# A Nanobody Against a DUF3575 Domain Protein

How does a binder grip a surface where greasy side chains sit among polar groups, charges and exposed backbone? Covering hydrocarbon is favorable, but every polar group taken out of water needs a new partner. The loops and strands of our target, a DUF3575 domain-containing protein from Cytophagales, pose this problem to a nanobody. All structures and outcomes here are computed rather than measured, and real binding may differ.

Target sequence: MKHALAFLCLCLSFSALAQPIKRVSPFTARNSVYVEALGSGLVYSINYERLLGLKEELAYGIRAGTAYLGGRSGSLVLIGELFALIGEDNLHADFGIGLTSTTPLTGEDNNQRFKSTYALVPRIGYRYQKPTGGLMARIGFTPLIPLGQTDFSNRFNPWVGLSIGHSF

Starting nanobody: QLQLVESGGGLVQAGGSMRLSCAASRNIEYDIVGWHRQAPGKQRELVAKILLIFPYYADSVKGRFTISRDNTKNTVYLQMNSLKVEDTAVYYCAAGDPYSSYIYWGQGTQVTVSS

This is the structural model for those sequences.
Amino acid sequence: MKHALAFLCLCLSFSALAQPIKRVSPFTARNSVYVEALGSGLVYSINYERLLGLKEELAYGIRAGTAYLGGRSGSLVLIGELFALIGEDNLHADFGIGLTSTTPLTGEDNNQRFKSTYALVPRIGYRYQKPTGGLMARIGFTPLIPLGQTDFSNRFNPWVGLSIGHSF
Amino acid sequence: QLQLVESGGGLVQAGGSMRLSCAASRNIEYDIVGWHRQAPGKQRELVAKILLIFPYYADSVKGRFTISRDNTKNTVYLQMNSLKVEDTAVYYCAAGDPYSSYIYWGQGTQVTVSS
Repeated sequence: MKHALAFLCLCLSFSALAQPIKRVSPFTARNSVYVEALGSGLVYSINYERLLGLKEELAYGIRAGTAYLGGRSGSLVLIGELFALIGEDNLHADFGIGLTSTTPLTGEDNNQRFKSTYALVPRIGYRYQKPTGGLMARIGFTPLIPLGQTDFSNRFNPWVGLSIGHSF
Repeated sequence: QLQLVESGGGLVQAGGSMRLSCAASRNIEYDIVGWHRQAPGKQRELVAKILLIFPYYADSVKGRFTISRDNTKNTVYLQMNSLKVEDTAVYYCAAGDPYSSYIYWGQGTQVTVSS
């Protein structure tokens, strides 16, 4: 039941993507700064995006983000993502694929300090973003997929992200 | 360098309840922490996991089992209600970084459900 519902939601999103969209809204405000709760940075992140251009009916860009997670050993989180938007008005289908690294900075074990780990973070969702700038907000499904071998037999960690920020 | 110690297992009658505990040797607030079980002759399977405050359950235990954590005690719990004979297994606590493939396991605790 739940997997069938999730598949239906993905199919509906894919059907909207498959529509012949001849134009993406021209963006005059191509930069964004925002905070994301949960999402690619696990708990939070501070992010910058830049729209780079259009290709074949979609707008595309790059995102960089960062966070500092205390508690264990003080870890630096770095996020890089390529994303694409489809839509004509203020509301866009929003897709991305990114890589998040986590690097312990203050570990007690010298062999573990500064050893980065990585996860692949695909993203599918929606965003509100006026092409002329102003308030922007995003919501998305952002599973965390650790790179490398795992003993959990669970390499797919469902996750979600919510963002609010400003484009200019 | 993370140690996990399970407790709370034992013998229980079908339909009964049991609570497993997993104490960690360090803060596990940002780890994926969860319970796996292995019945005789079967492969180890995920029972429940929790990341921050968001739990996930296998379909076979949904509605009967509840995972929770107390970060002030570095402890994760598995409340098992309406136990069935098929829940009989060795239950293992596990923790791992959601950005890493490295994971730590406890020694396991036997849960036996008699009919």

Numbering is sequential along each chain and follows no antibody scheme. Each mutant is compared with the working design, the best so far.

## The CDR3 and CDR2 loops

What happens when I103L moves a side-chain branch in CDR3? Computed binding holds level, so the working design stays. Ile103 rests against target Asp151 and Phe152, whereas leucine only grazes the aspartate. Other contacts with that phenylalanine and a salt bridge also go, perhaps offset by a new hydrogen bond to target Thr117.

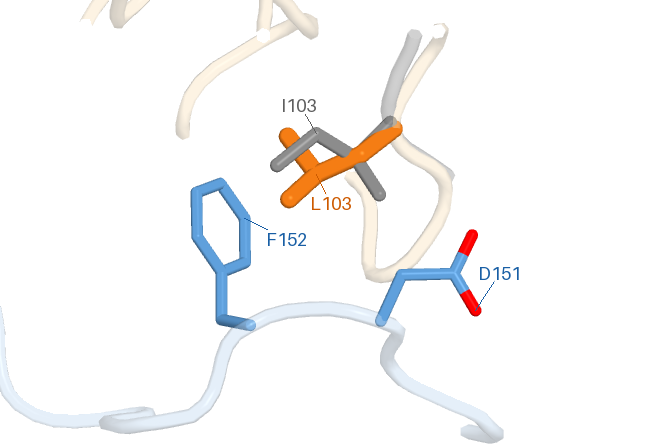
I103L beside target Asp151 and Phe152, with the old side chain gray, the new one orange and target residues blue. The close-ups each come from a single predicted structure, whose polar contacts are dashed; the text goes by what most predictions agree on, which may be fewer bonds.

Does CDR3 tolerate a proline, as in Y102P? The predicted effect is neutral, and the edit is left behind. Tyr102 only brushes target Gln149 and proline makes no lasting contact, suggesting that the aromatic ring contributes little.

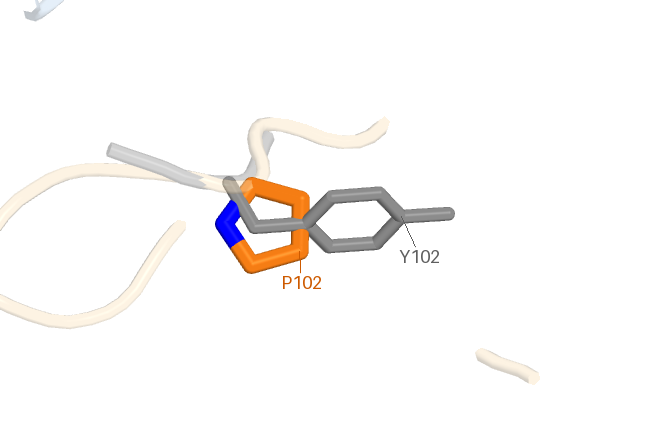
Y102P, with the old binder laid onto the new pose.

What about a more flexible chain in CDR2, L51M? This mutant scores alongside the working design, which keeps its leucine. Both side chains lie against target Leu42 and Trp159, so methionine appears to do the same hydrophobic job.

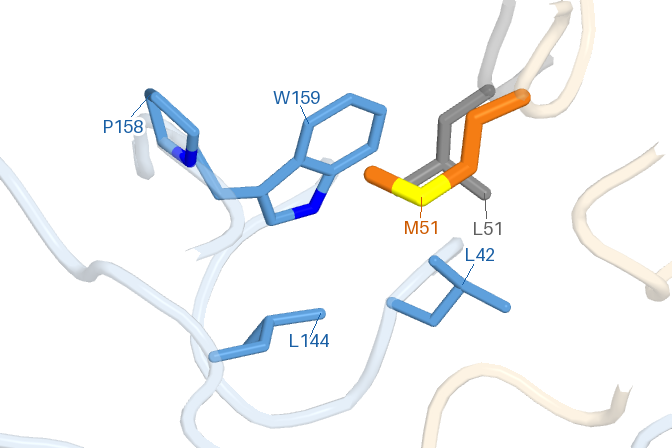
L51M among target Leu42, Leu144, Pro158 and Trp159.

## The CDR1 and CDR3 contacts

What if Y30G removes a ring from CDR1? That is expected to hurt. Tyr30 covers target Val43, while the glycine mutant has no reliably predicted placement. Lost hydrophobic contact and a looser backbone could both contribute.

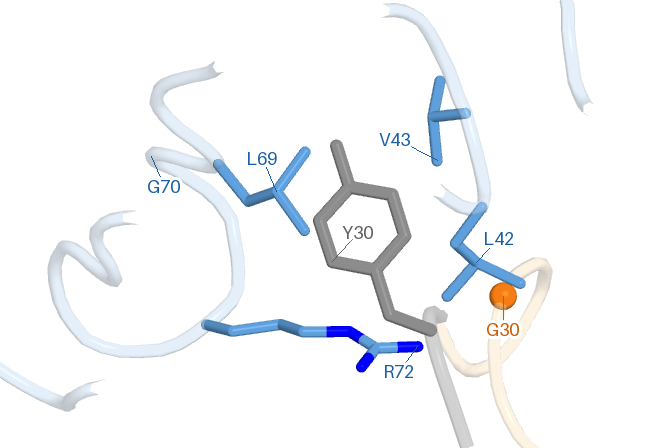
Y30G near target Leu42, Val43, Leu69, Gly70 and Arg72.

And if I32V trims one carbon from CDR1? Computed binding goes up, and this becomes the working design. Ile32 presses on target Phe152 and Asn157, whereas valine just skims target Asn154 and Asn157. Binder Asp31 and Asp97 also lose their salt bridges to target Arg72, so the contacts do not explain the gain.

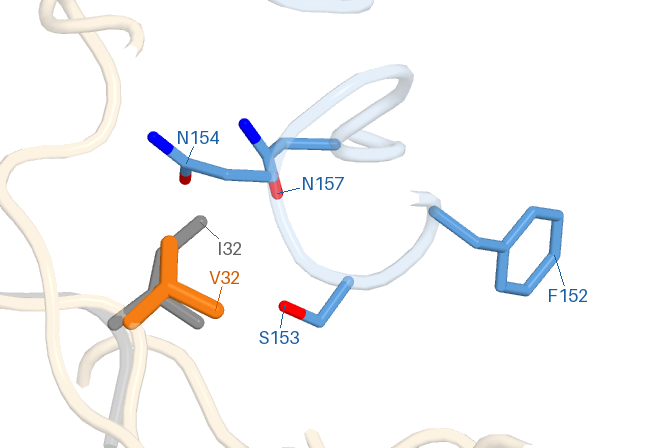
I32V beside target Phe152, Ser153, Asn154 and Asn157.

How does a longer acid in CDR3, D97E, fare? It brings a large predicted loss. Asp97 now hydrogen-bonds through its backbone to target Asn154, but with glutamate the complex cannot be modelled with confidence. Since the charge is unchanged, the extra reach may be the trouble.

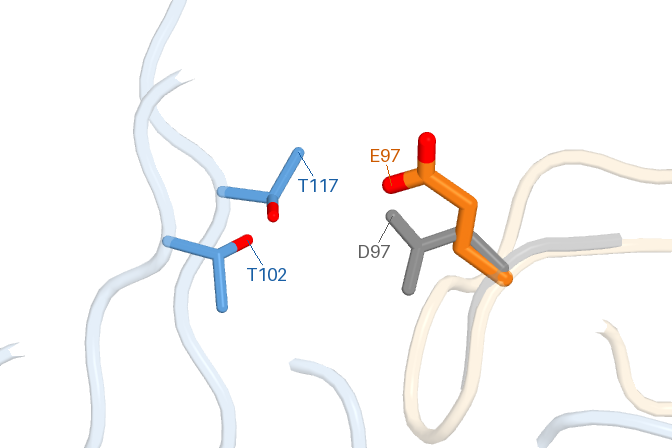
D97E laid onto the earlier design's pose, near target Thr102 and Thr117.

Does swapping an amide for a ring in CDR1, N27H, matter? Predicted binding is essentially unchanged, and Asn27 stays. Histidine leans on target Arg72, which asparagine hardly reaches, so a closer contact need not make a better design.

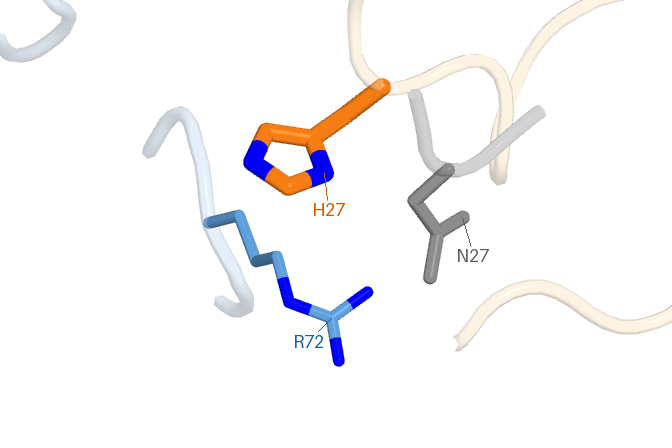
N27H next to target Arg72.

What does S100M do by putting a long, nonpolar chain in CDR3? It scores below the working design. Ser100 sits against target Thr117, its backbone hydrogen-bonded to target Asn154. Methionine loses that bond and only glances off target Thr117, Pro146, Gln149 and Thr150. Binder Trp105 gains a hydrogen bond to target Asp151, but binder Tyr30 leaves target Leu42, suggesting that the bulk shifts the fit.

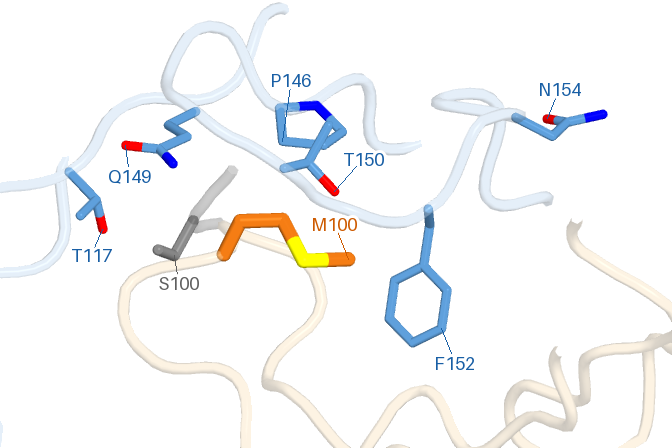
S100M among target Thr117, Pro146, Gln149, Thr150, Phe152 and Asn154.

Does Y30G behave differently with Val32 in place? Computed binding goes down again, this time sharply. Here Tyr30 spans target Leu42, Val43 and Leu69, and without it no convincing arrangement emerges. The ring's broader hydrophobic footprint may explain the greater cost.

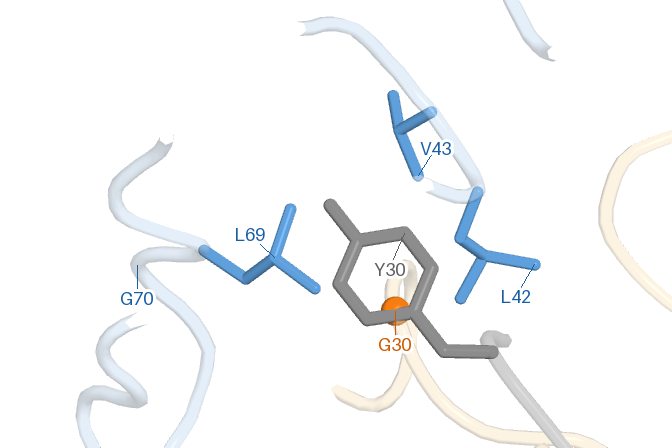
Y30G near target Leu42, Val43, Leu69 and Gly70.

What follows when P98G frees the CDR3 backbone? The mutant scores far below the working design. Pro98 nestles against target Leu42, while glycine leaves the binder's position uncertain. Proline probably supplies both a nonpolar surface and the stiffness to present it.

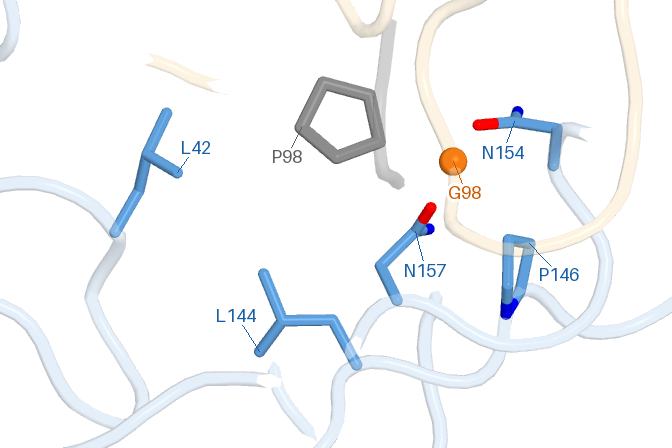
P98G laid onto the earlier design's pose, with target Leu42, Leu144, Pro146, Asn154 and Asn157.

## CDR2 and the start of CDR3

How does CDR2 take a polar ring, L51H? The edit is expected to hurt badly. Leu51 meets target Leu42 and Trp159, and histidine yields no dependable complex. Its nitrogens would likely give up water without finding good partners.

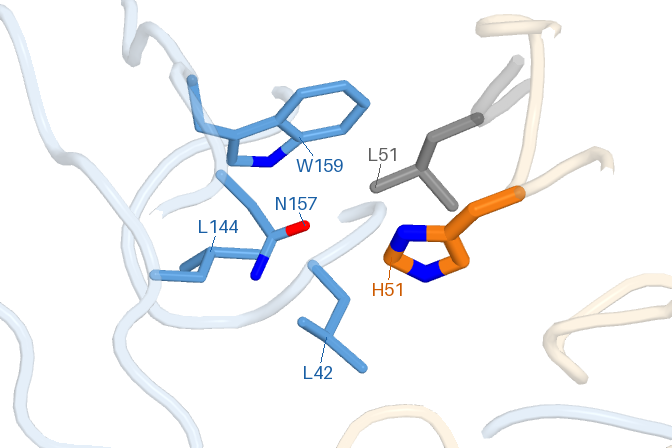
L51H with target Leu42, Leu144, Asn157 and Trp159.

What of a flexible, charged chain there, L51K? The predicted loss is again large. Leucine's contacts with target Leu42 and Trp159 give way to an uncertain placement. Since flexible methionine is tolerated, burying a charge is the likelier problem.

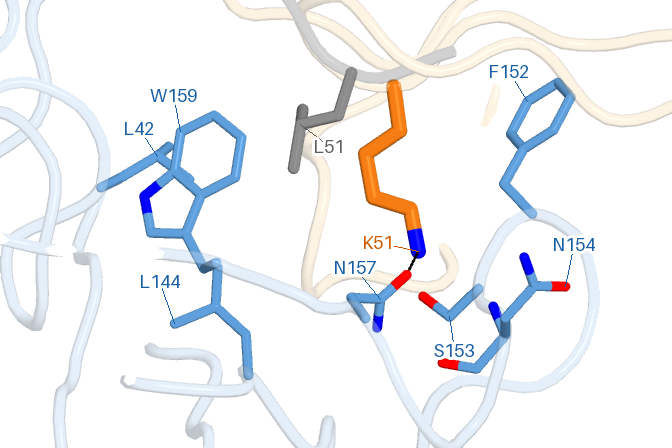
L51K amid target Leu42, Leu144, Asn157, Trp159 and their neighbors.

What if D97S makes the CDR3 acid small and neutral? This is a predicted gain, and the working design now carries I32V+D97S. Serine has no persistent contact in place of aspartate's backbone bond to target Asn154, and binder Ser101 slips off target Thr150. These losses cannot explain the result, though the site may disfavor a carboxylate, especially a longer-reaching one like glutamate's.

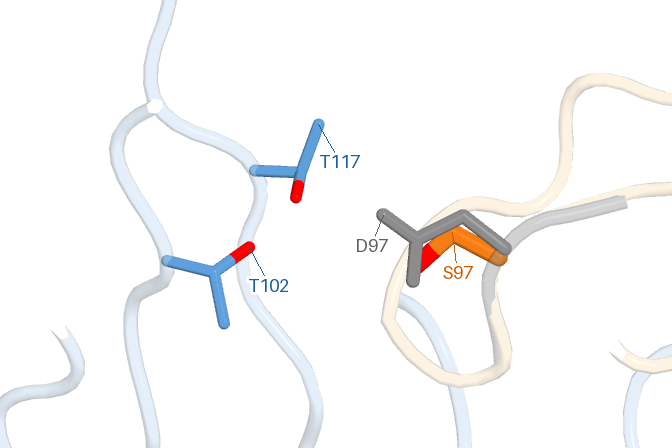
D97S near target Thr102 and Thr117.

Would a larger hydrophobic residue, L51F, suit CDR2? Computed binding goes down steeply. Where leucine fits against target Leu42 and Trp159, phenylalanine gives no trustworthy model of the complex. Shape seems to matter too, since a rigid ring cannot bend as methionine does.

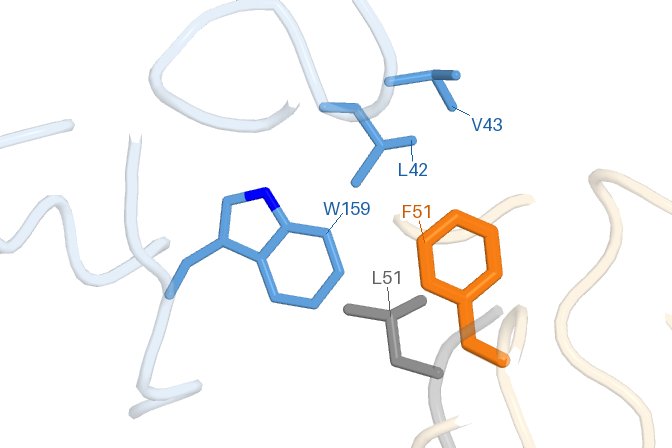
L51F beside target Leu42, Val43 and Trp159.

Does removing a hydroxyl from CDR2, Y56F, make a difference? It is expected to help, and the edit is kept. Tyr56 has no stable partner, whereas phenylalanine settles against target Pro158. Without a hydroxyl to keep solvated, the ring may approach the proline more easily.

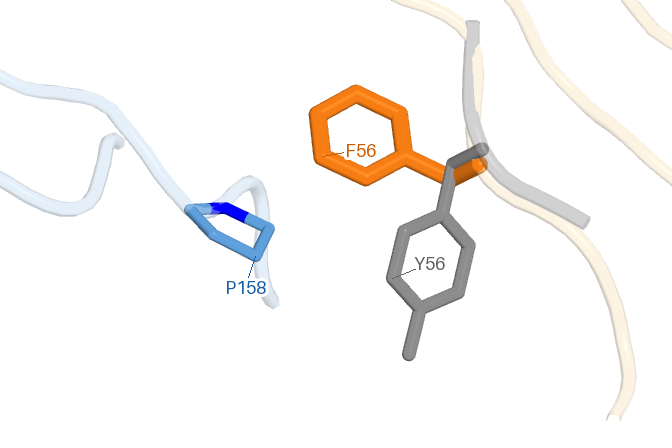
Y56F next to target Pro158.

## The whole interface

The best design of the series is I32V+D97S+Y56F. It scores far above the start, and its interface is predicted with moderate confidence.

Final sequence: QLQLVESGGGLVQAGGSMRLSCAASRNIEYDVVGWHRQAPGKQRELVAKILLIFPFYADSVKGRFTISRDNTKNTVYLQMNSLKVEDTAVYYCAAGSPYSSYIYWGQGTQVTVSS

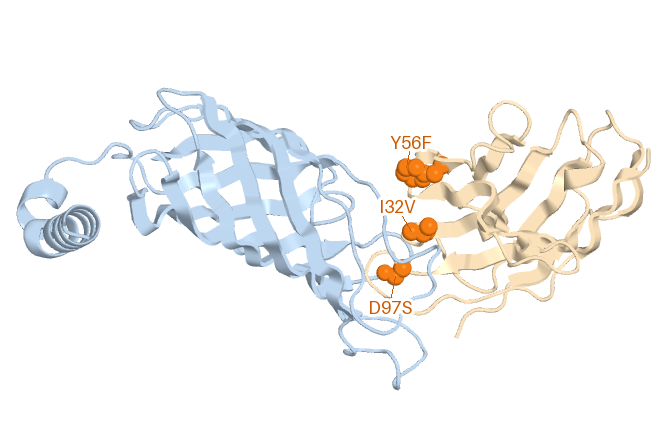
The final complex, with the target pale blue, the binder pale orange and the side chains changed by I32V+D97S+Y56F as orange spheres.

So what does this target want? The predictions favor hydrophobic cover for target Leu42, Val43 and Trp159, supplied by the binder's Tyr30, a rigid Pro98, and leucine or methionine at 51. Binder Leu52 and Phe54 extend that cover, while binder Lys49 and Tyr99 hydrogen-bond to the target's backbone, though no mutant tests these four.

Around this core, the predictions favor a binder with valine at 32, serines at 97 and 100, and phenylalanine at 56. Salt bridges to target Arg72 appear dispensable. The binder changes expected to hurt are glycine at 30 or 98, a ring or positive charge at 51, glutamate at 97 and a long chain like methionine at 100.